# Mutating a minibinder against a chemotaxis protein

The target was a chemotaxis protein, possibly just one domain of it. Its binding site comprised strand residues, including M1, L3, I43, Y75 and F93, and loop residues, including P39, A77, F78 and T91.

Target sequence: MKLEGMILDDSDIIQETKTDRGTGQQIQIGKLNLITTNPTSTIEVKIGTDLWNGGEGGKILKQFIGKRMNFEVEYKAFSFGNDEGKHVSLTGFHLFALPESNK

Starting binder, a helical protein of 75 residues: MSKKDRKEIMRGILRAYRKMFKEGAKKYSNKEVKYGYKNELKEFKKLPKAFQLSDKEMFEVGKEAIKLKRRLASQ

Predicted complex (target, then binder):
Amino acid sequence: MKLEGMILDDSDIIQETKTDRGTGQQIQIGKLNLITTNPTSTIEVKIGTDLWNGGEGGKILKQFIGKRMNFEVEYKAFSFGNDEGKHVSLTGFHLFALPESNK
Amino acid sequence: MSKKDRKEIMRGILRAYRKMFKEGAKKYSNKEVKYGYKNELKEFKKLPKAFQLSDKEMFEVGKEAIKLKRRLASQ
């Protein structure tokens, strides 16, 4: 799914550290706040460890601050089937691919 | 959102049901699968209204989820 919008500034590209419940390991993920245009809204987009890639995903995204563009996203509804808040942290729009430079 | 975008969101929800139904029978109790399902609906409703499916679209997702559960239970 393509979501037309813009990253306003650096503060909208956020690193988060989460603990993997299965392994106990701390993992680094990203969060992206977008201003969208169709629909007109604000939305949080989650960035998994693969695309966040230890912060390199964030560096790539910074190159697109202030640019009105299409972001490739996927809605993920996901459940681990337990009573803990783990499901809540994974559900929502996720970045499907990092933006590519138009050169 | 476009009709295509709405279908992509519905597909994402149904993909979660498929995973829960398969993993619930093998990995989780029926009670845990039911709890996970309720959490998915709760989290979807936290989206901005502009990104939410209509009541009609949510009803269609529910119907397709029931069909998927019946098909997977027959395997």
């Amino acid at each position: 799914m393509k979501l037309e919008g813009m990253i306003l500034d650096d503060s909208d590209i956020i690193q988060e550290t989460k603990t993997d419940r299965g392994t106990g390991q701390q993992i680094q993920i990203g969060k992206l706040n977008l201003i969208t245009t169709n629909p007109t809204s604000t939305i949080e987009v989650k960035i998994g460890t693969d695309l966040w890639n230890g912060g390199e995903g964030g560096k790539i995204l910074k190159q697109f601050i202030g640019k009105r563009m299409n972001f490739e996203v996927e809605y993920k509804a996901f459940s681990f089937g337990n009573d803990e808040g783990k499901h809540v942290s994974l559900t929502g729009f996720h970045l499907f691919a990092l933006p590519e430079s138009n050169k | 959102m476009s009709k295509k975008d709405r279908k992509e969101i519905m597909r994402g929800i149904l993909r979660a049901y498929r995973k829960m139904f398969k993993e619930g029978a093998k990995k989780y109790s029926n009670k845990e699968v039911k709890y996970g399902y309720k959490n998915e609906l709760k989290e979807f409703k936290k989206l901005p209204k502009a990104f939410q499916l209509s009541d009609k679209e949510m009803f269609e997702v529910g119907k397709e989820a029931i069909k998927l559960k019946r098909r997977l239970a027959s395997q």

All structures and effects on binding described here were computed, not measured in a laboratory. Each mutant was made from the working design, the best binder so far, and compared with it. Its mutations were carried forward only if it came out ahead.

## E to R at position 8, Y to P at position 35

This pair was worth a look, because it impaired predicted binding. Binder E8 and Y35 had only grazed target M1 and D83, and the mutant could not be placed reliably. Proline lacks a backbone NH and may have disrupted helix 2.

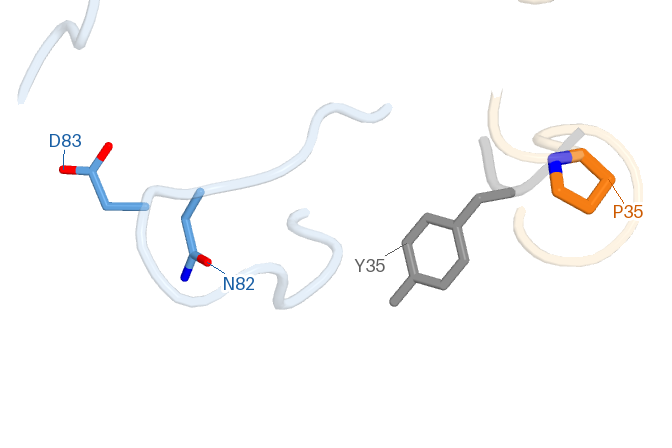
Y to P at binder position 35 near target N82 and D83, with the old side chain gray, the new one orange and target residues blue. These views use one predicted model apiece and draw its polar contacts as dashes; the description keeps to bonds found in a majority of the models.

## D to Q at position 5, K to I at position 46

These mutations yielded a binder predicted to match the working design. Binder D5 had rested against target M1, whereas the longer Q5 hydrogen-bonded to target N70 and the K2 backbone. Neither residue at position 46 made lasting contact. The new hydrogen bonds brought no evident gain.

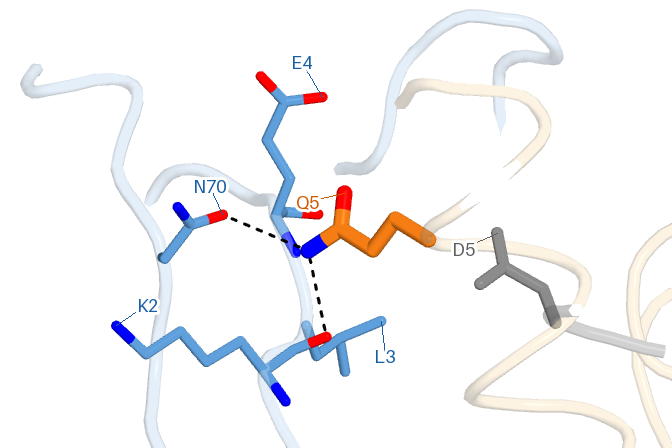
D to Q at position 5 near target K2 and N70, with the old binder laid onto the new pose.

## M to P at position 20, E to S at position 40

These changes made predicted binding weaker, leaving no dependable pose. Binder M20 had only brushed target S79, but E40 had hydrogen-bonded to target T91 and the backbone of F78 and S79. Serine may have been too short to replace it, and proline may have distorted helix 1.

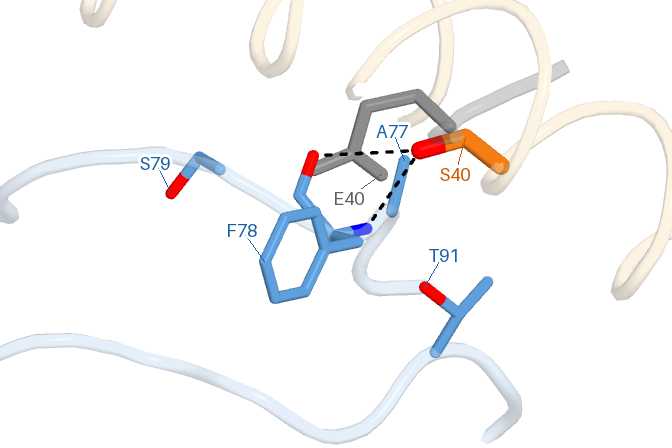
E to S at position 40 near target A77, F78, S79 and T91.

## Y to F at position 35, L to F at position 47

This variant was predicted to bind about as well as the working design. Binder F35 reached target H87, while F47 kept the leucine's contact with target Y75 and traded F93 for G92. Both positions apparently tolerated phenylalanine.

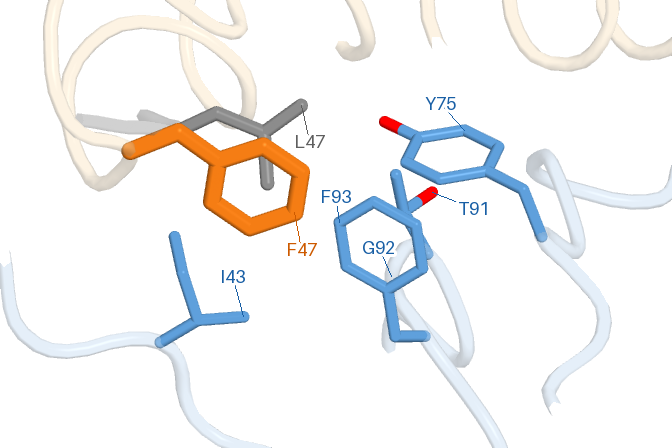
L to F at position 47 near target Y75, G92 and F93.

## E to D at position 32, E to P at 43, F to P at 44, F to L at 51

The binder bearing these mutations stuck far worse in the model, with no reliable pose. Binder E32, E43 and F44 had touched target G81, T91 and Y75, respectively. Adjacent prolines probably broke helix 2, and leucine may have underfilled the place of binder F51 among target L3, T36, P39, S41, I43 and F93.

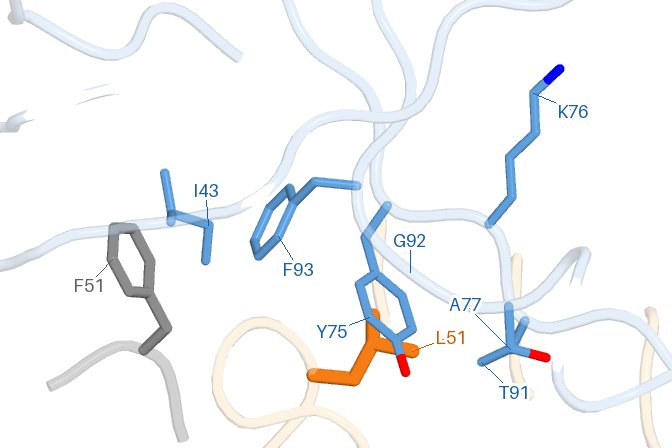
F to L at position 51, laid onto the earlier pose, near target I43, Y75 and F93.

## E to Q at position 8, I to Y at 13, A to R at 16, F to L at 44

This set merited attention, because it severely impaired predicted binding. Binder I13 and F44 had lain against target Y75, and A16 against target A77. No trustworthy pose emerged, but the bulkier tyrosine and arginine may have crowded this close fit.

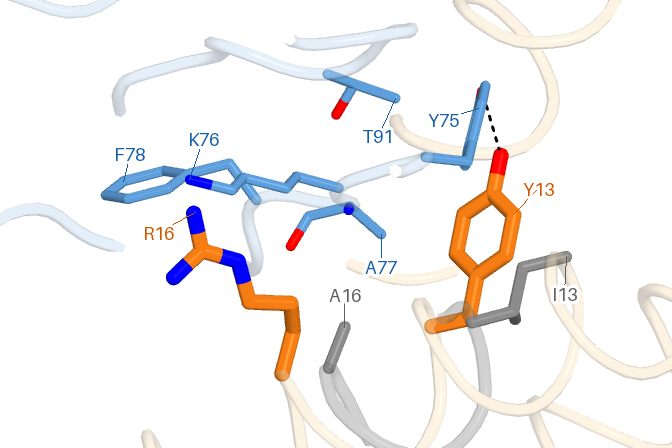
I to Y at position 13 and A to R at 16 near target Y75, A77 and F78.

## E to K at position 8, G to D at 12, G to L at 36, F to M at 44

Together these yielded a binder predicted to be tighter, and all were carried forward. Both binder glycines had scarcely reached the target. Now D12 met target M1 and L36 lay against target S79 and F80, while binder K8 and M44 made no steady contact. Replacing glycine plausibly added packing and steadied the helices, though no single mutation could be credited.

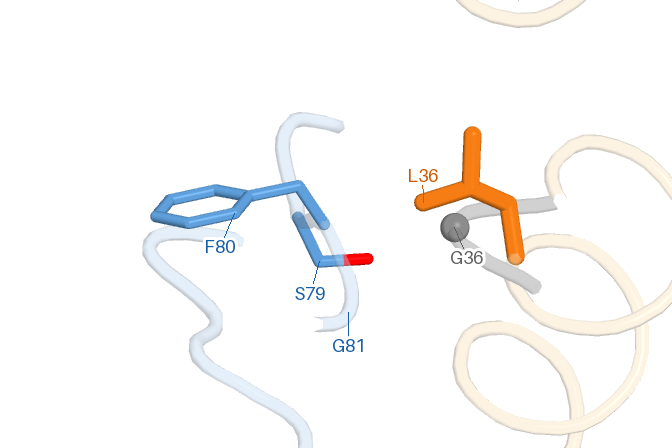
G to L at position 36 near target S79, F80 and G81.

## I to L at position 9, F to R at position 51

This pair made predicted binding much weaker, and the pose became uncertain. Binder I9 had contacted target M1 and F93, and F51 had contacted target P39 and I43. Placing a charge on that nonpolar patch was probably the costlier change.

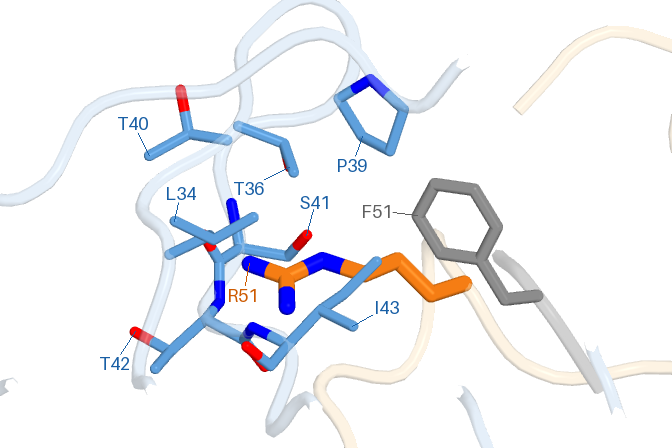
F to R at position 51, laid onto the earlier pose, near target T36, P39 and I43.

## M to Y at position 1, R to E at position 6

This variant was predicted to bind far less avidly than the working design. Binder Y1 kept contact with target T36 and reached L3 and E4, but E6 lost the arginine's hydrogen bond to the target N38 backbone. Binder I9 also left target F93. The losses apparently outweighed the gains.

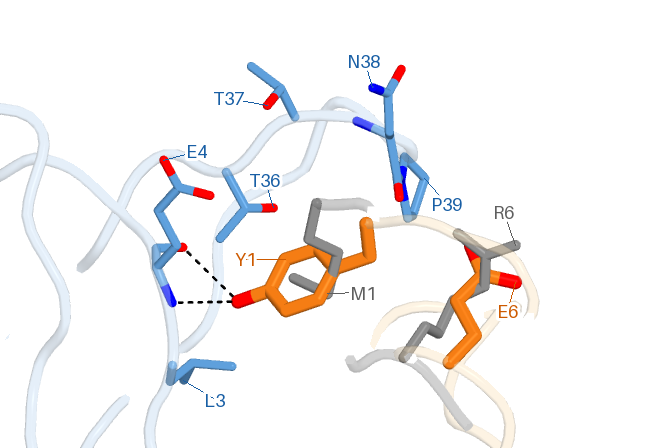
M to Y at position 1 and R to E at 6 near target L3, T36, N38 and P39.

## M to K at position 10, K to N at position 69

The binder bearing these mutations was predicted to stick better, and became the working design. Neither position had steady target contact before or after, so direct contacts did not explain the gain. The pose shifted, bringing binder I9 onto target Y75 and binder I13 onto target A77, while binder M1 lost its backbone hydrogen bonds.

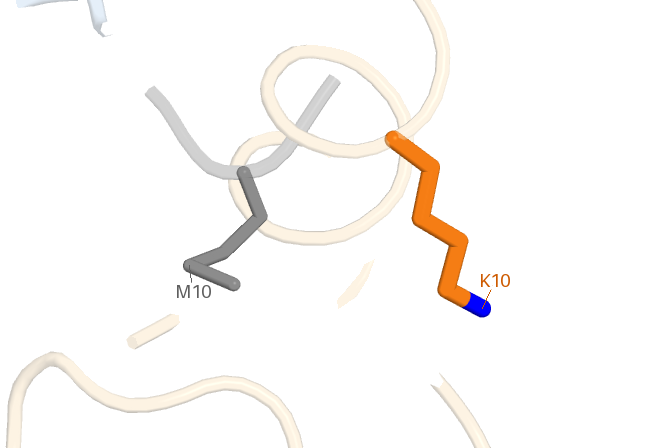
M to K at position 10, with the old binder laid onto the new pose and no target residue close enough to draw.

## K to E at position 8, D to A at 12, E to V at 40, F to Y at 51

This set deserved a look, because it impaired predicted binding. Binder E8, A12 and Y51 gained contacts with target M1, Y75 and T36, respectively, the last a hydrogen bond. However, Y51 lost target F93, and binder V40, A16 and Y17 no longer held target F78. Losing that aromatic packing may have been decisive.

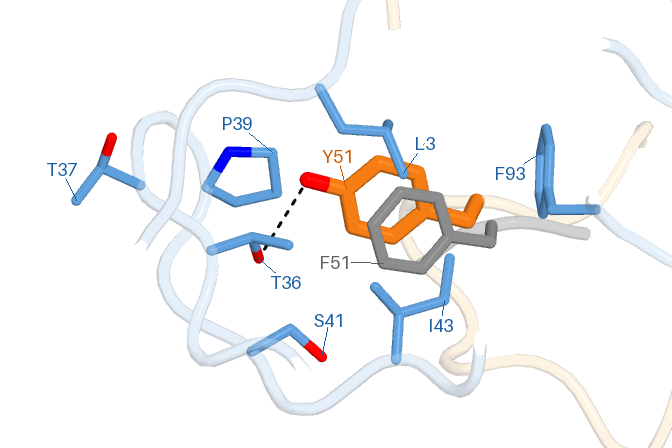
F to Y at position 51 near target T36, P39, I43 and F93.

## D to F at position 5, E to D at position 32

These mutations yielded a binder predicted to be tighter, and both were kept. Binder D5 had touched only target M1, whereas F5 nestled against target M1, L3 and F93. Binder D12 also gained a hydrogen bond to the target Y75 backbone. With position 32 out of steady contact, the new ring on a hydrophobic patch was the likelier cause.

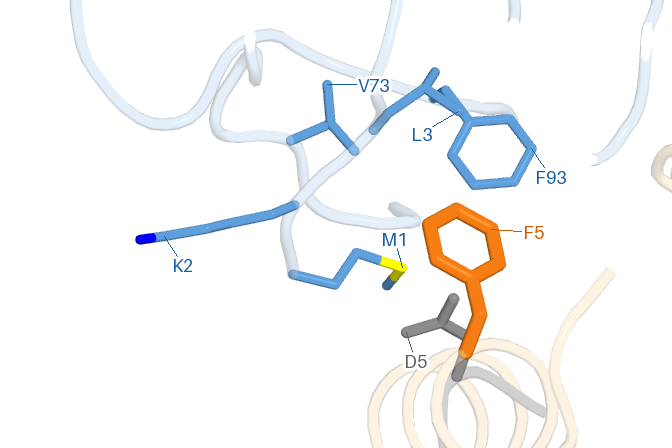
D to F at position 5 near target M1, L3 and F93.

## Y to I at position 17, E to W at position 40

These changes made modelled binding much weaker. Binder Y17 and E40 had both pressed against target F78, but their replacements hardly met the target. The pose shifted and binder F5 left target F93. Greater hydrophobicity apparently could not make up for poor shape.

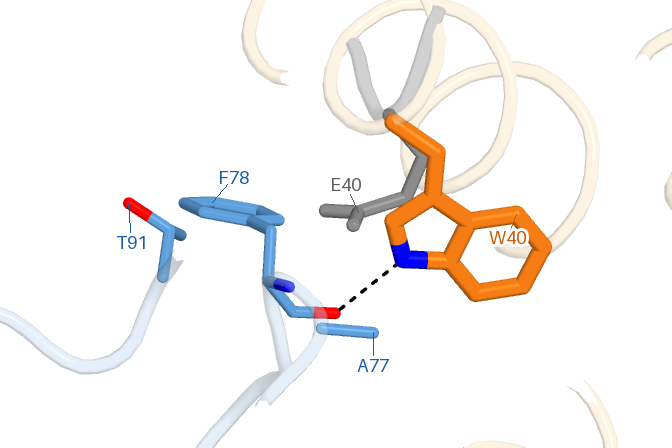
E to W at position 40 near target A77, F78 and T91.

## I to A at position 13, E to R at position 43

This variant was expected to bind far less avidly, and had no credible pose. Alanine probably left a gap where binder I13 had met target Y75. Arginine reversed the charge of binder E43, which had hydrogen-bonded to target S89 and rested on T91.

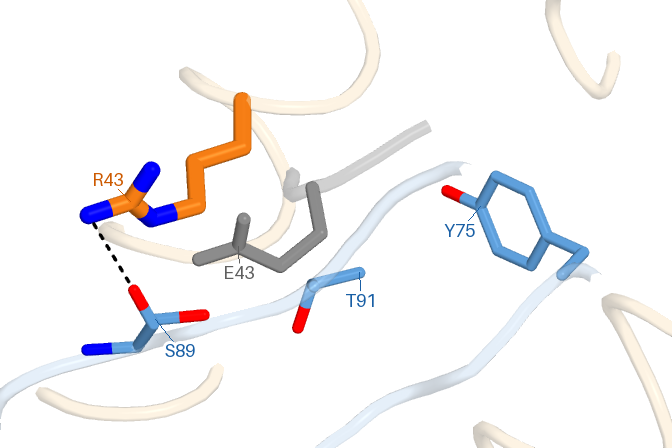
E to R at position 43 near target Y75, S89 and T91.

## D to K at position 12, I to E at position 13

The binder bearing this pair was predicted to stick far worse. Binder K12 lost the hydrogen bond to the target Y75 backbone. Binder E13 still touched Y75, but a carboxylate probably suited that ring poorly. The pose moved, separating binder I9 from target Y75 and binder F5 from target F93.

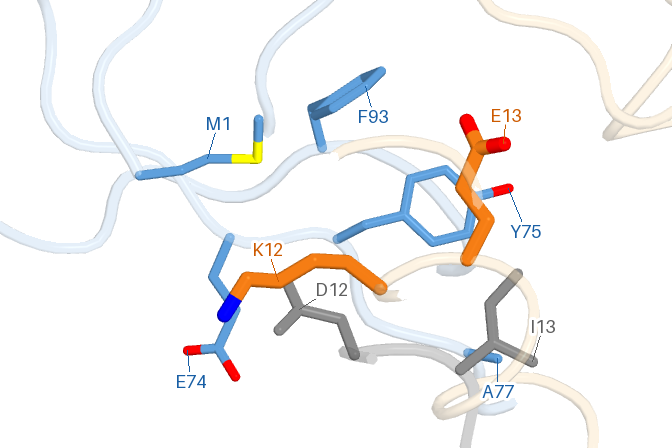
D to K at position 12 and I to E at 13 near target M1, Y75 and A77.

## K to H at position 8, D to G at position 12

This pair was instructive, because it greatly impaired predicted binding. Binder H8 kept target M1, reached E74 and hydrogen-bonded to the Y75 backbone, while binder G12 lost its own bond there. Binder I9 left target M1, and binder L36 left target F78. Histidine seemingly could not compensate, and glycine may have loosened helix 1.

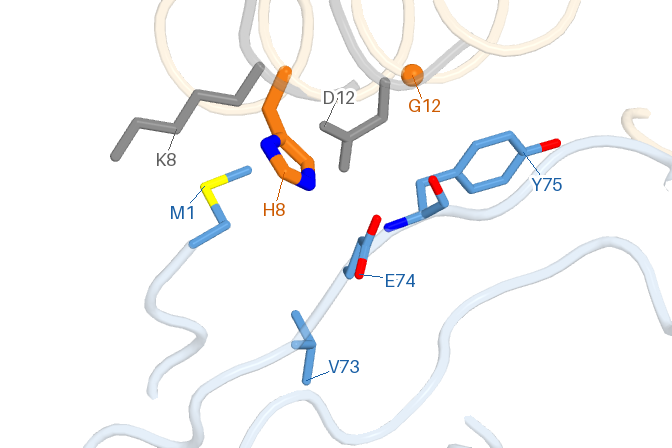
K to H at position 8 and D to G at 12 near target M1, E74 and Y75.

## Y to I at position 17, F to K at position 51

These mutations yielded a binder predicted to be far looser, with no convincing pose. They removed the binder rings that had met target F78 and the patch around target I43 and F93. As with arginine, a charge at position 51 probably suited that patch badly.

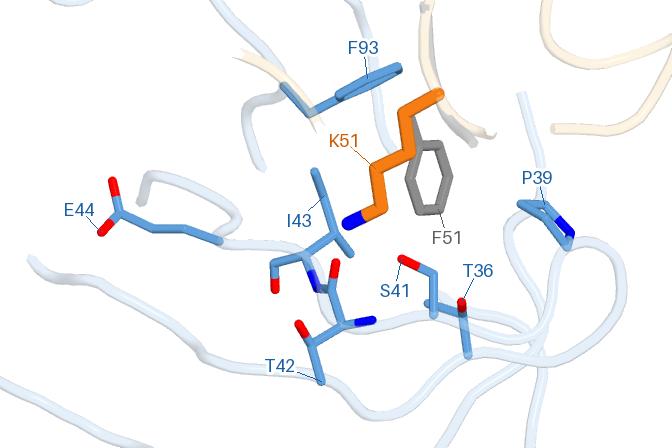
F to K at position 51, laid onto the earlier pose, near target P39, I43 and F93.

## F to S at position 5, K to I at 8, L to F at 36, M to V at 44

This set made predicted binding much weaker and left the pose unresolved. Binder K8, L36 and M44 had touched target M1, F78 and Y75, respectively. Serine could hardly cover the hydrophobic patch under binder F5, though any of the changes may have contributed.

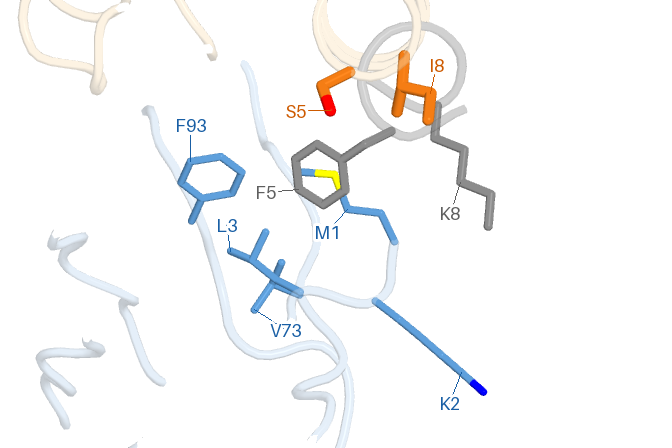
F to S at position 5 and K to I at 8 near target M1, L3 and F93.

## The final design and what the target wants

The best design carried F5, K8, K10, D12, D32, L36, M44 and N69. It was predicted to bind far better than the starting binder, with a confidently modelled interface.

Final sequence: MSKKFRKKIKRDILRAYRKMFKEGAKKYSNKDVKYLYKNELKEMKKLPKAFQLSDKEMFEVGKEAIKLNRRLASQ

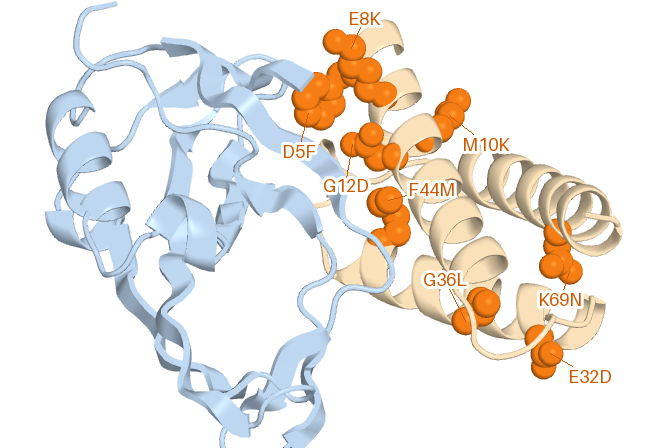
The final complex, with the target pale blue, the binder pale orange and side chains that differ from the start as orange spheres.

The predictions favored nonpolar cover for the target's hydrophobic patches. Binder F5 and I9 covered target M1 and F93, while binder F51 spanned target L3, P39, I43 and F93. Binder I9, I13 and M44 surrounded target Y75, and a small A16, along with Y17, M20, L36 and E40, met target F78. Acidic side chains supplied hydrogen bonds, from binder D12 to the target Y75 backbone and from binder E43 to target S89.

The predictions disfavored helical prolines, charges at binder positions 13 and 51, and every replacement tried for I13, Y17, E40 and F51. Because mutations always came in groups, these preferences remain inferences. Overall, the models favored well-fitted hydrophobic packing over extra hydrogen bonds.